The target is a PadR N-terminal domain-containing transcription regulator from Pseudomonadota.

Target sequence: MPPATDKMPESRRTQMYKGVLELALMRLLQEGAQYGLKILDGLREEAGLELSEGTLYPLLHRLEKSGLIKSEWRHEAEASHPRKYYGLTAAGATELKAQGDIWLEMTERLNAFLKRGN

Starting minibinder: MEEEYKEAAKLLDELADEFMDVIEEAVEEIESPEELAEAAEELYEKLKKKSKDPKKIAQVIEMWMDMYEGDERVLEVLEILKKLLKES

Predicted starting complex, target first:
């Protein structure tokens, strides 16, 4: 499927990709609150997911409005200005487990299916 | 220092919905320089409605530029805001 034809299946591709980003993001934040640029580094290094700040921050904003994460301004002693740190809420931890369980089961089954017979 | 940035952080949070809308358009939909400038000008007018203090507006723009330092497209929007501030 060439990228130029994304328009017709774009909602399906976007939903799958978005779910992966949300899952990885919540999993990263389970380890502790972090600011956006550090989150980008973590997603790349731990999950192999590349995204821009312009994609990351709207996603964080939506997750905060949903109550799955929360933010606070922190001013580290050596920083020239404060940075916004994001952390997982209790509702976010519950959602992370639910989505994670589904993802792990689905990918195990799909991987086995895709490998069969060849 | 912390007190100095409290008002900018509050302003940034108050504009989060509007800013995120612009960013999503700039990243996903806008292709022409004219549309990008128009979106930035709309955002700038909303900033001015929230604060008449150019120092606070400059601090918000600076904080956004730090947040988006690796995103050239968003930095284009923010550079337009910075230019509009200097012209006003």

Every structure and binding outcome here is computed, not measured.

Good or bad for binding: D13N with D71E? In the binder's first helix, Asp13 rests against and hydrogen-bonds to the target's Trp73, and forms a salt bridge with its Lys84. Asp71, in a loop, meets the target's Ser52, Glu53 and Gly54.

Bad, the prediction says. Glu71 keeps the same partners, and Asn13 hydrogen-bonds to Trp73 and Lys84 but lacks a charge. The lost salt bridge is a plausible cause, though the longer Glu71 could contribute.

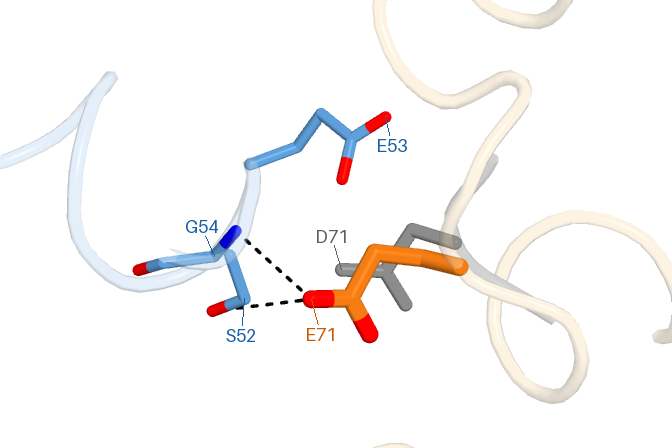
D71E beside the target's Ser52, Glu53 and Gly54, with the old side chain gray, the new one orange and target residues blue. Throughout, dashed lines are the polar contacts of just the one model drawn; the text follows the consensus of the predictions, so the two can differ.

Consider A26V with E79K, in the binder's first and fourth helices, where neither residue steadily touches the target. Does the pair raise, lower or preserve binding?

It raises predicted binding, and both mutations enter the working design. Neither new residue engages the target, so contacts don't explain the gain.

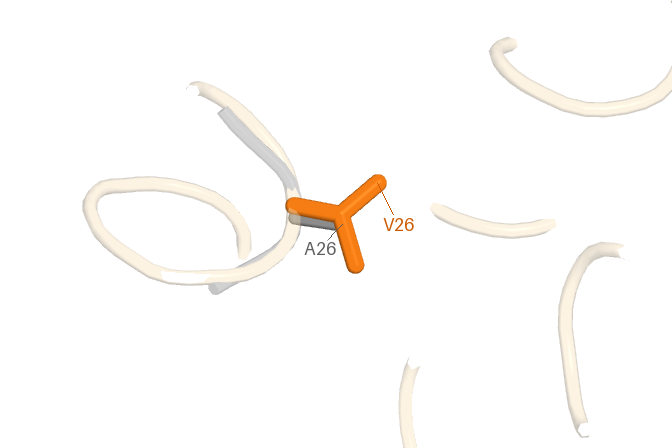
A26V, with no target residue close enough to draw.

Does binding get better or worse with A16T and M63I? The binder's Ala16 grazes the target's His61, while Met63, in the third helix, lies against the target's Trp73, His81 and Pro82.

Most likely neither, so the working design stays. Thr16 makes fuller contact with His61, and Ile63 keeps methionine's partners, suggesting that either hydrophobic shape can cover these rings.

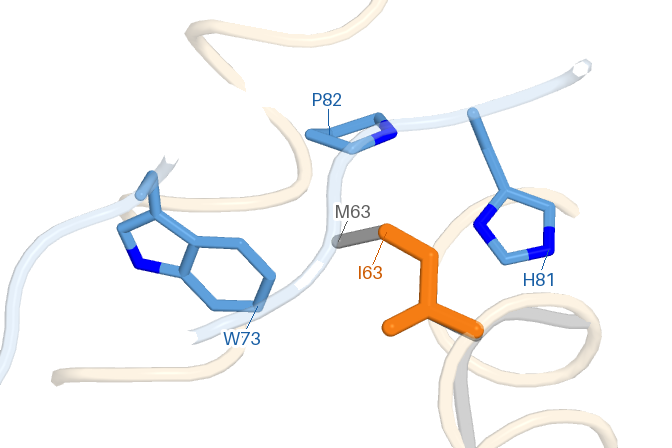
M63I among the target's Trp73, His81 and Pro82.

True or false: V27E with E69D strengthens binding. The binder's Val27 sits against the target's Gly54, and its loop residue Glu69 leans on the target's Leu37.

False; predicted binding weakens. Glu27 still meets Gly54, but brings a charge to a snug contact. The shorter Asp69 leaves Leu37 and only brushes the target's Glu53, another acid. Either change could be costly.

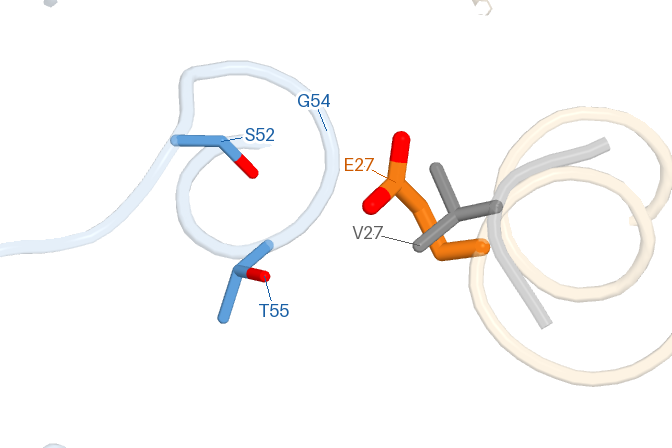
V27E near the target's Ser52, Gly54 and Thr55.

Are L12V and D13S good or bad for binding? Both binder residues lie against the target's Trp73, and Asp13 adds its hydrogen bond there and its salt bridge to Lys84.

Very bad, by the prediction. Val12 still touches Trp73, while Ser13 retains only the hydrogen bond. As with asparagine, the charge facing Lys84 is gone, which makes position 13 the likelier culprit.

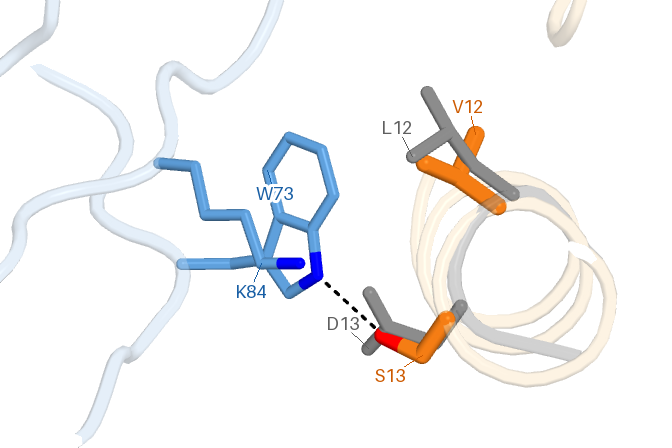
D13S and L12V with the target's Trp73 and Lys84.

Consider Y5R with M20F, both in the binder's first helix. Tyr5 nestles against the target's His81 and Pro82, and Met20 covers its Tyr57, Pro58 and His61. Does binding rise, fall or hold?

It is predicted to fall. Phe20 keeps the same neighbors, but Arg5 trades ring contacts for hydrogen bonds to the backbone of the target's Ala79 and Ser80. The binder's Asp66 also loses its salt bridge. Those new bonds may be a poor substitute for a ring, although the rigid Phe20 could share the blame.

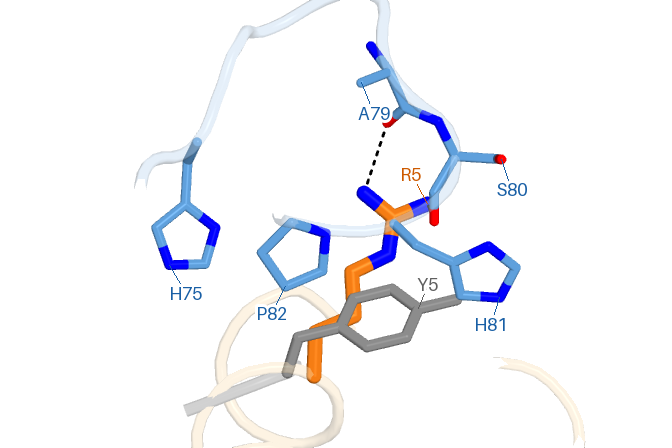
Y5R with the target's His75, Ala79, Ser80, His81 and Pro82.

Would binding be better or worse with A9Q and I23M? Along the binder's first helix, Ala9 touches the target's Trp73 and Ile23 touches its Gly54.

Worse, most likely. Gln9 reaches both Trp73 and the target's Pro82, while the binder's Met63 loses Pro82, hinting at crowding. Met23 makes no lasting target contact, so that loss may matter too.

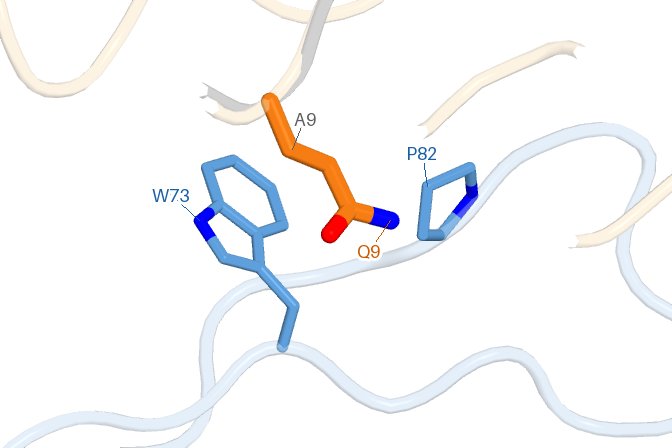
A9Q beside the target's Trp73 and Pro82.

True or false: Y5H with D66A improves binding. The binder's Tyr5 contacts the target's His81 and Pro82. Asp66, in the third helix, also touches His81 and pairs with the target's Arg83.

False; predicted binding is essentially unchanged, and the variant is set aside. His5 lies against Pro82 and the target's His75, hydrogen-bonding to the latter, while Ala66 keeps His81. A smaller ring seems adequate at 5, and the salt bridge to Arg83 looks dispensable in this pairing.

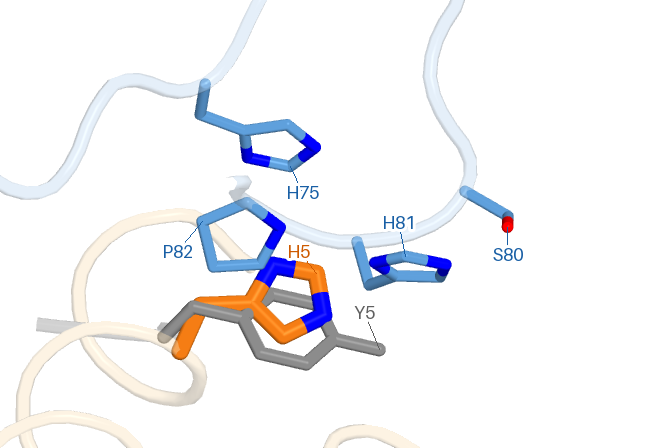
Y5H with the target's His75, Ser80, His81 and Pro82.

Good or bad for binding: V27T with M67N? The binder's Val27 meets the target's Gly54. Met67, in the third helix, lies against the target's Tyr57 and hydrogen-bonds to it through its own backbone.

Bad, with a large predicted drop. Thr27 stays on Gly54. Asn67 keeps the backbone bond, but its side chain leaves Tyr57 for the target's Trp73 and the backbone of Pro82 and Lys84. New polar bonds probably cannot repay the lost hydrophobic cover, though Thr27 adds polarity as well.

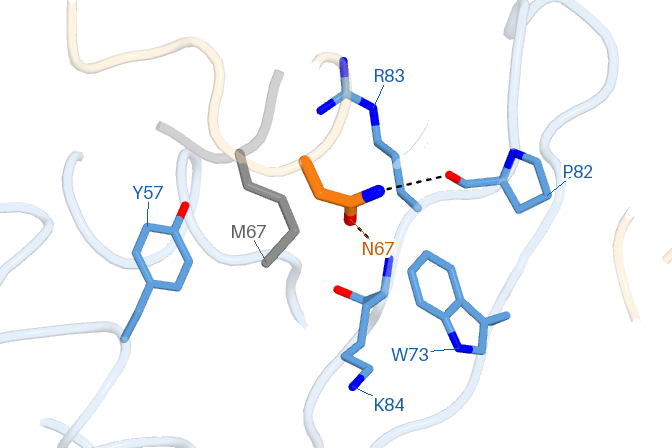
M67N with the target's Tyr57, Trp73, Pro82, Arg83 and Lys84.

Consider L12A with Y68F. The binder's Leu12 touches the target's Trp73, and Tyr68, in the third helix, spans its Glu53, Gly54 and Tyr57. Is binding raised, lowered or preserved?

Raised, in the prediction, and both mutations join the working design. Ala12 and Phe68 keep their predecessors' partners, and the binder's Ile23 gains the target's Pro58. Position 12 apparently needs little bulk, and dropping the hydroxyl at 68 may suit a largely nonpolar patch. The credit cannot be divided between them.

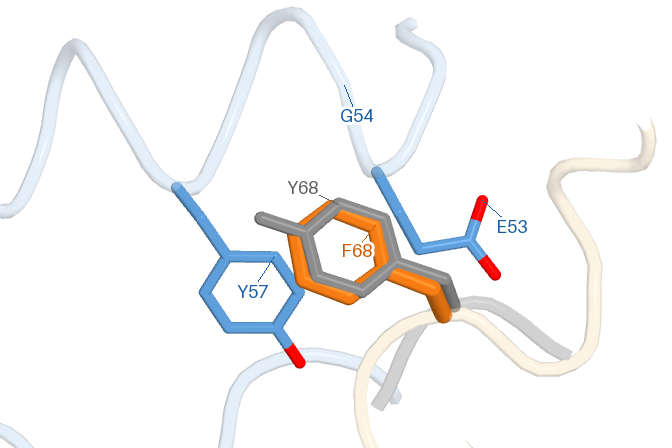
Y68F against the target's Glu53, Gly54 and Tyr57.

Does the variant carrying E69K and G70H hold the target more weakly or more tightly? In this binder loop, Glu69 touches the target's Leu37, and the backbone of Gly70 hydrogen-bonds to its Glu53.

Most likely neither, going by the prediction, and the mutations are not kept. Lys69 retains Leu37 but approaches the target's positive Arg83, while His70 keeps the backbone bond and adds a side-chain bond to Glu53. Gain and repulsion may cancel, or both may be minor.

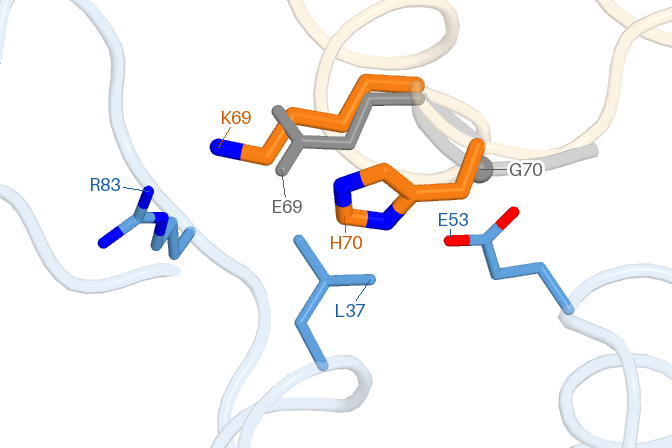
E69K and G70H with the target's Leu37, Glu53 and Arg83.

True or false: A16V with I23L tightens binding. The binder's Ala16 skims the target's His61, and Ile23 now touches its Gly54 and Pro58.

False; computed binding holds about level, leaving the working design as it is. Val16 settles against His61, and Leu23 keeps Pro58 while swapping Gly54 for Tyr57. Unlike methionine, leucine stays engaged, which may be why it is tolerated. The binder's Asp17 loses its salt bridge to the target's Lys65 at no evident net cost.

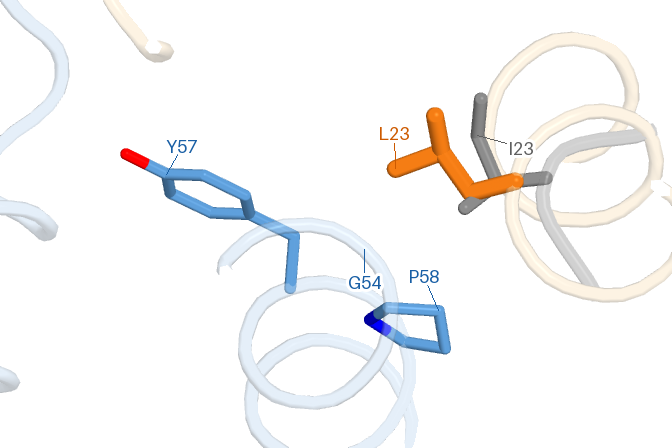
I23L near the target's Gly54, Tyr57 and Pro58.

Is E24Q with M67Y good or bad for binding? The binder's Glu24 rests on the target's Pro58 and forms a salt bridge with its Arg62, while Met67 holds the target's Tyr57.

Very bad, according to the prediction. Gln24 gives up the salt bridge and scarcely reaches Pro58. Tyr67 touches Tyr57 and the target's Trp73 but loses the backbone bond. With asparagine also faring badly, the site may need methionine's flexible, nonpolar shape, though the lost charge at 24 is another candidate.

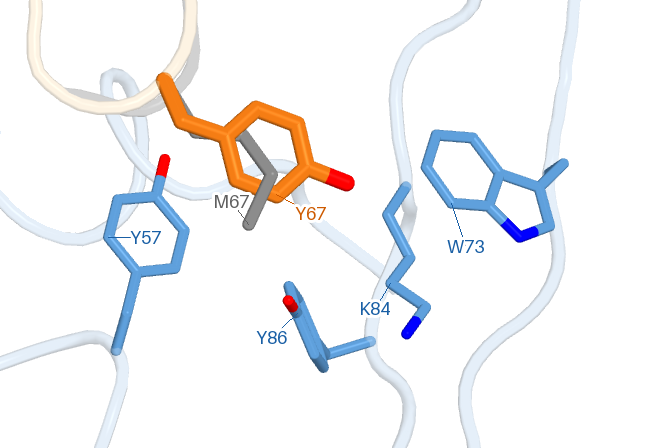
M67Y among the target's Tyr57, Trp73, Lys84 and Tyr86.

Consider A16N with D17G. The binder's Ala16 is just within reach of the target's His61, while Asp17 hydrogen-bonds to that histidine and pairs with the target's Lys65. Does binding go up, go down or stay put?

It is predicted to stay put, so the working design does too. Gly17 only grazes His61, but Asn16 hydrogen-bonds to it and to the target's Lys84. Asparagine may be compensating, or Asp17 may contribute little.

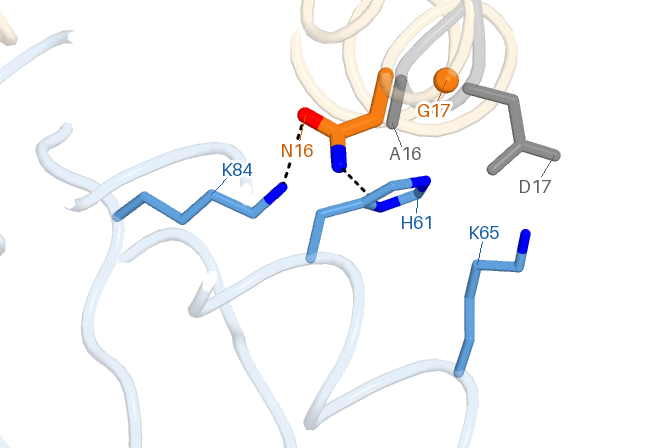
A16N and D17G with the target's His61, Lys65 and Lys84.

Is binding better or worse with D17L and R73Q? The binder's Asp17 engages the target's His61 and Lys65, whereas its Arg73, in the fourth helix, has no stable target contact.

Worse, most likely. Leu17 hardly touches His61, and Gln73 stays clear of the target. Glycine gave up the same bonds without harm, so the difference may lie in the absence of Asn16, a greasy leucine in polar surroundings, or an indirect effect of R73Q.

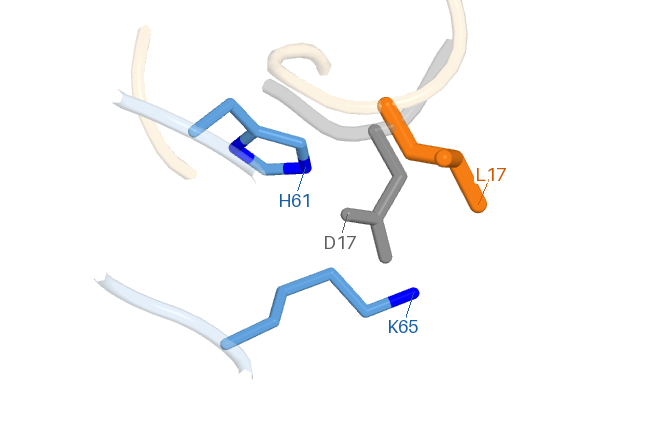
D17L near the target's His61 and Lys65.

True or false: D13F with E31Q strengthens binding. The binder's Asp13 bonds to the target's Trp73 and Lys84, while Glu31 sits in a loop without steady target contact.

False; predicted binding is far weaker. Neither new residue holds the target, the binder shifts position, and its Tyr5 loses the target's His75, Ser80 and His81. Asparagine, serine and phenylalanine at 13 all accompany losses, pointing to a need for a small, negatively charged side chain.

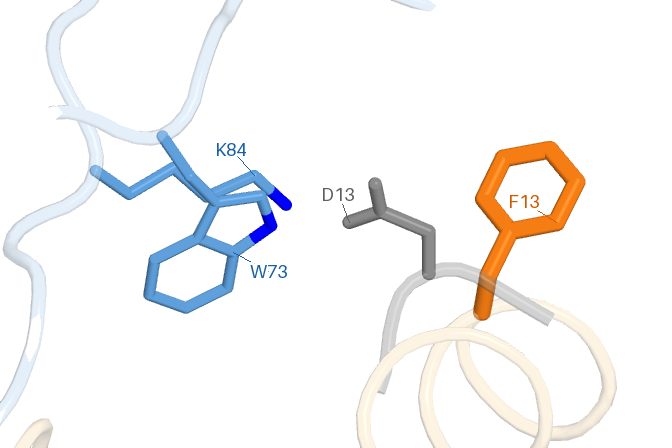
D13F with the target's Trp73 and Lys84.

Good or bad for binding: Y5R with D66R? The binder's Tyr5 lies against the target's His75, His81 and Pro82 and hydrogen-bonds to the Ser80 backbone. Asp66 touches His81 and pairs with the target's Arg83.

Bad, by a wide predicted margin. Arg5 keeps only His75. Arg66 touches and hydrogen-bonds to His81 but loses the salt bridge. Since alanine was tolerated at 66, the likelier problems are the missing ring at 5 and a bulky positive residue replacing Arg83's partner.

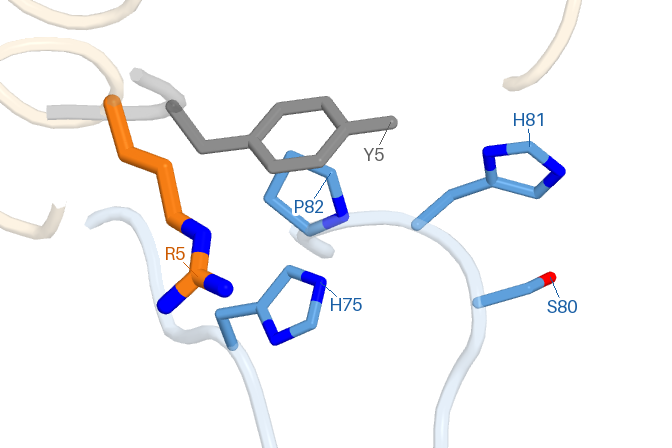
Y5R beside the target's His75, Ser80, His81 and Pro82.

Consider F68H with R73Q. The binder's Phe68 covers the target's Glu53, Gly54 and Tyr57, and its Arg73 makes no regular target contact. Does the pair raise, lower or preserve binding?

It lowers predicted binding. His68 holds only Tyr57, and the binder's Asp71 loses its bond to the Gly54 backbone. A smaller, more polar ring probably covers this patch poorly. Gln73 still makes no contact, but both variants carrying it decline, so it may contribute.

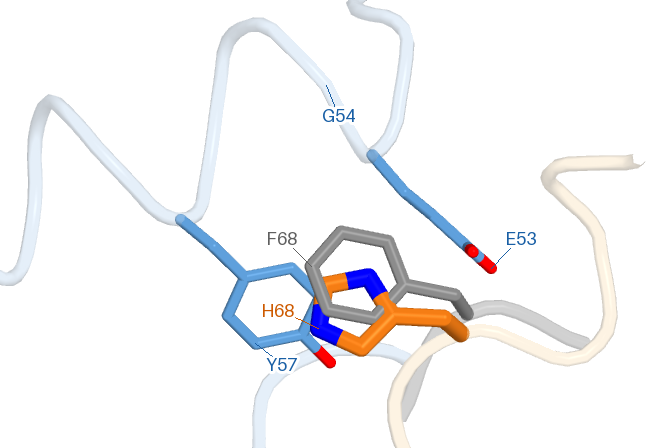
F68H with the target's Glu53, Gly54 and Tyr57.

The best design overall carries L12A, A26V, Y68F and E79K, and is predicted to bind better than the start, with a confidently modelled interface.

Final sequence: MEEEYKEAAKLADELADEFMDVIEEVVEEIESPEELAEAAEELYEKLKKKSKDPKKIAQVIEMWMDMFEGDERVLEVLKILKKLLKES

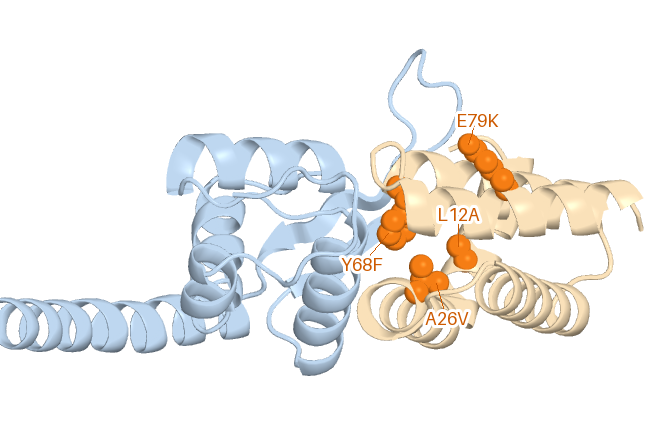
The final complex, with the target pale blue, the binder pale orange and side chains that differ from the start as orange spheres.

Because mutations came in pairs, the lessons for single positions are inferences. The predictions favor aspartate at binder position 13, facing the target's Trp73 and Lys84, with small residues at 9 and 12 beside it. They favor a ring at 5 and methionine or isoleucine at 63 around the target's Pro82. Across the target's Gly54, Tyr57 and Pro58, they favor hydrophobic cover from the binder's Met20, Ile23 or Leu23, Val27, Met67 and Phe68, with Glu24 pairing with the target's Arg62.

Binder positions 16, 69 and 70 look more forgiving, though aspartate at 69 is suspect, and the salt bridges from 17 and 66 seem negotiable. The predictions argue against removing the charge at 13, replacing Met67 with asparagine or tyrosine, putting arginine at 5 or 66, or making 27 or 68 more polar. Extra hydrogen bonds alone bring no predicted gain here, so the safer course is to preserve the nonpolar fit and the charge pair with the target's Lys84.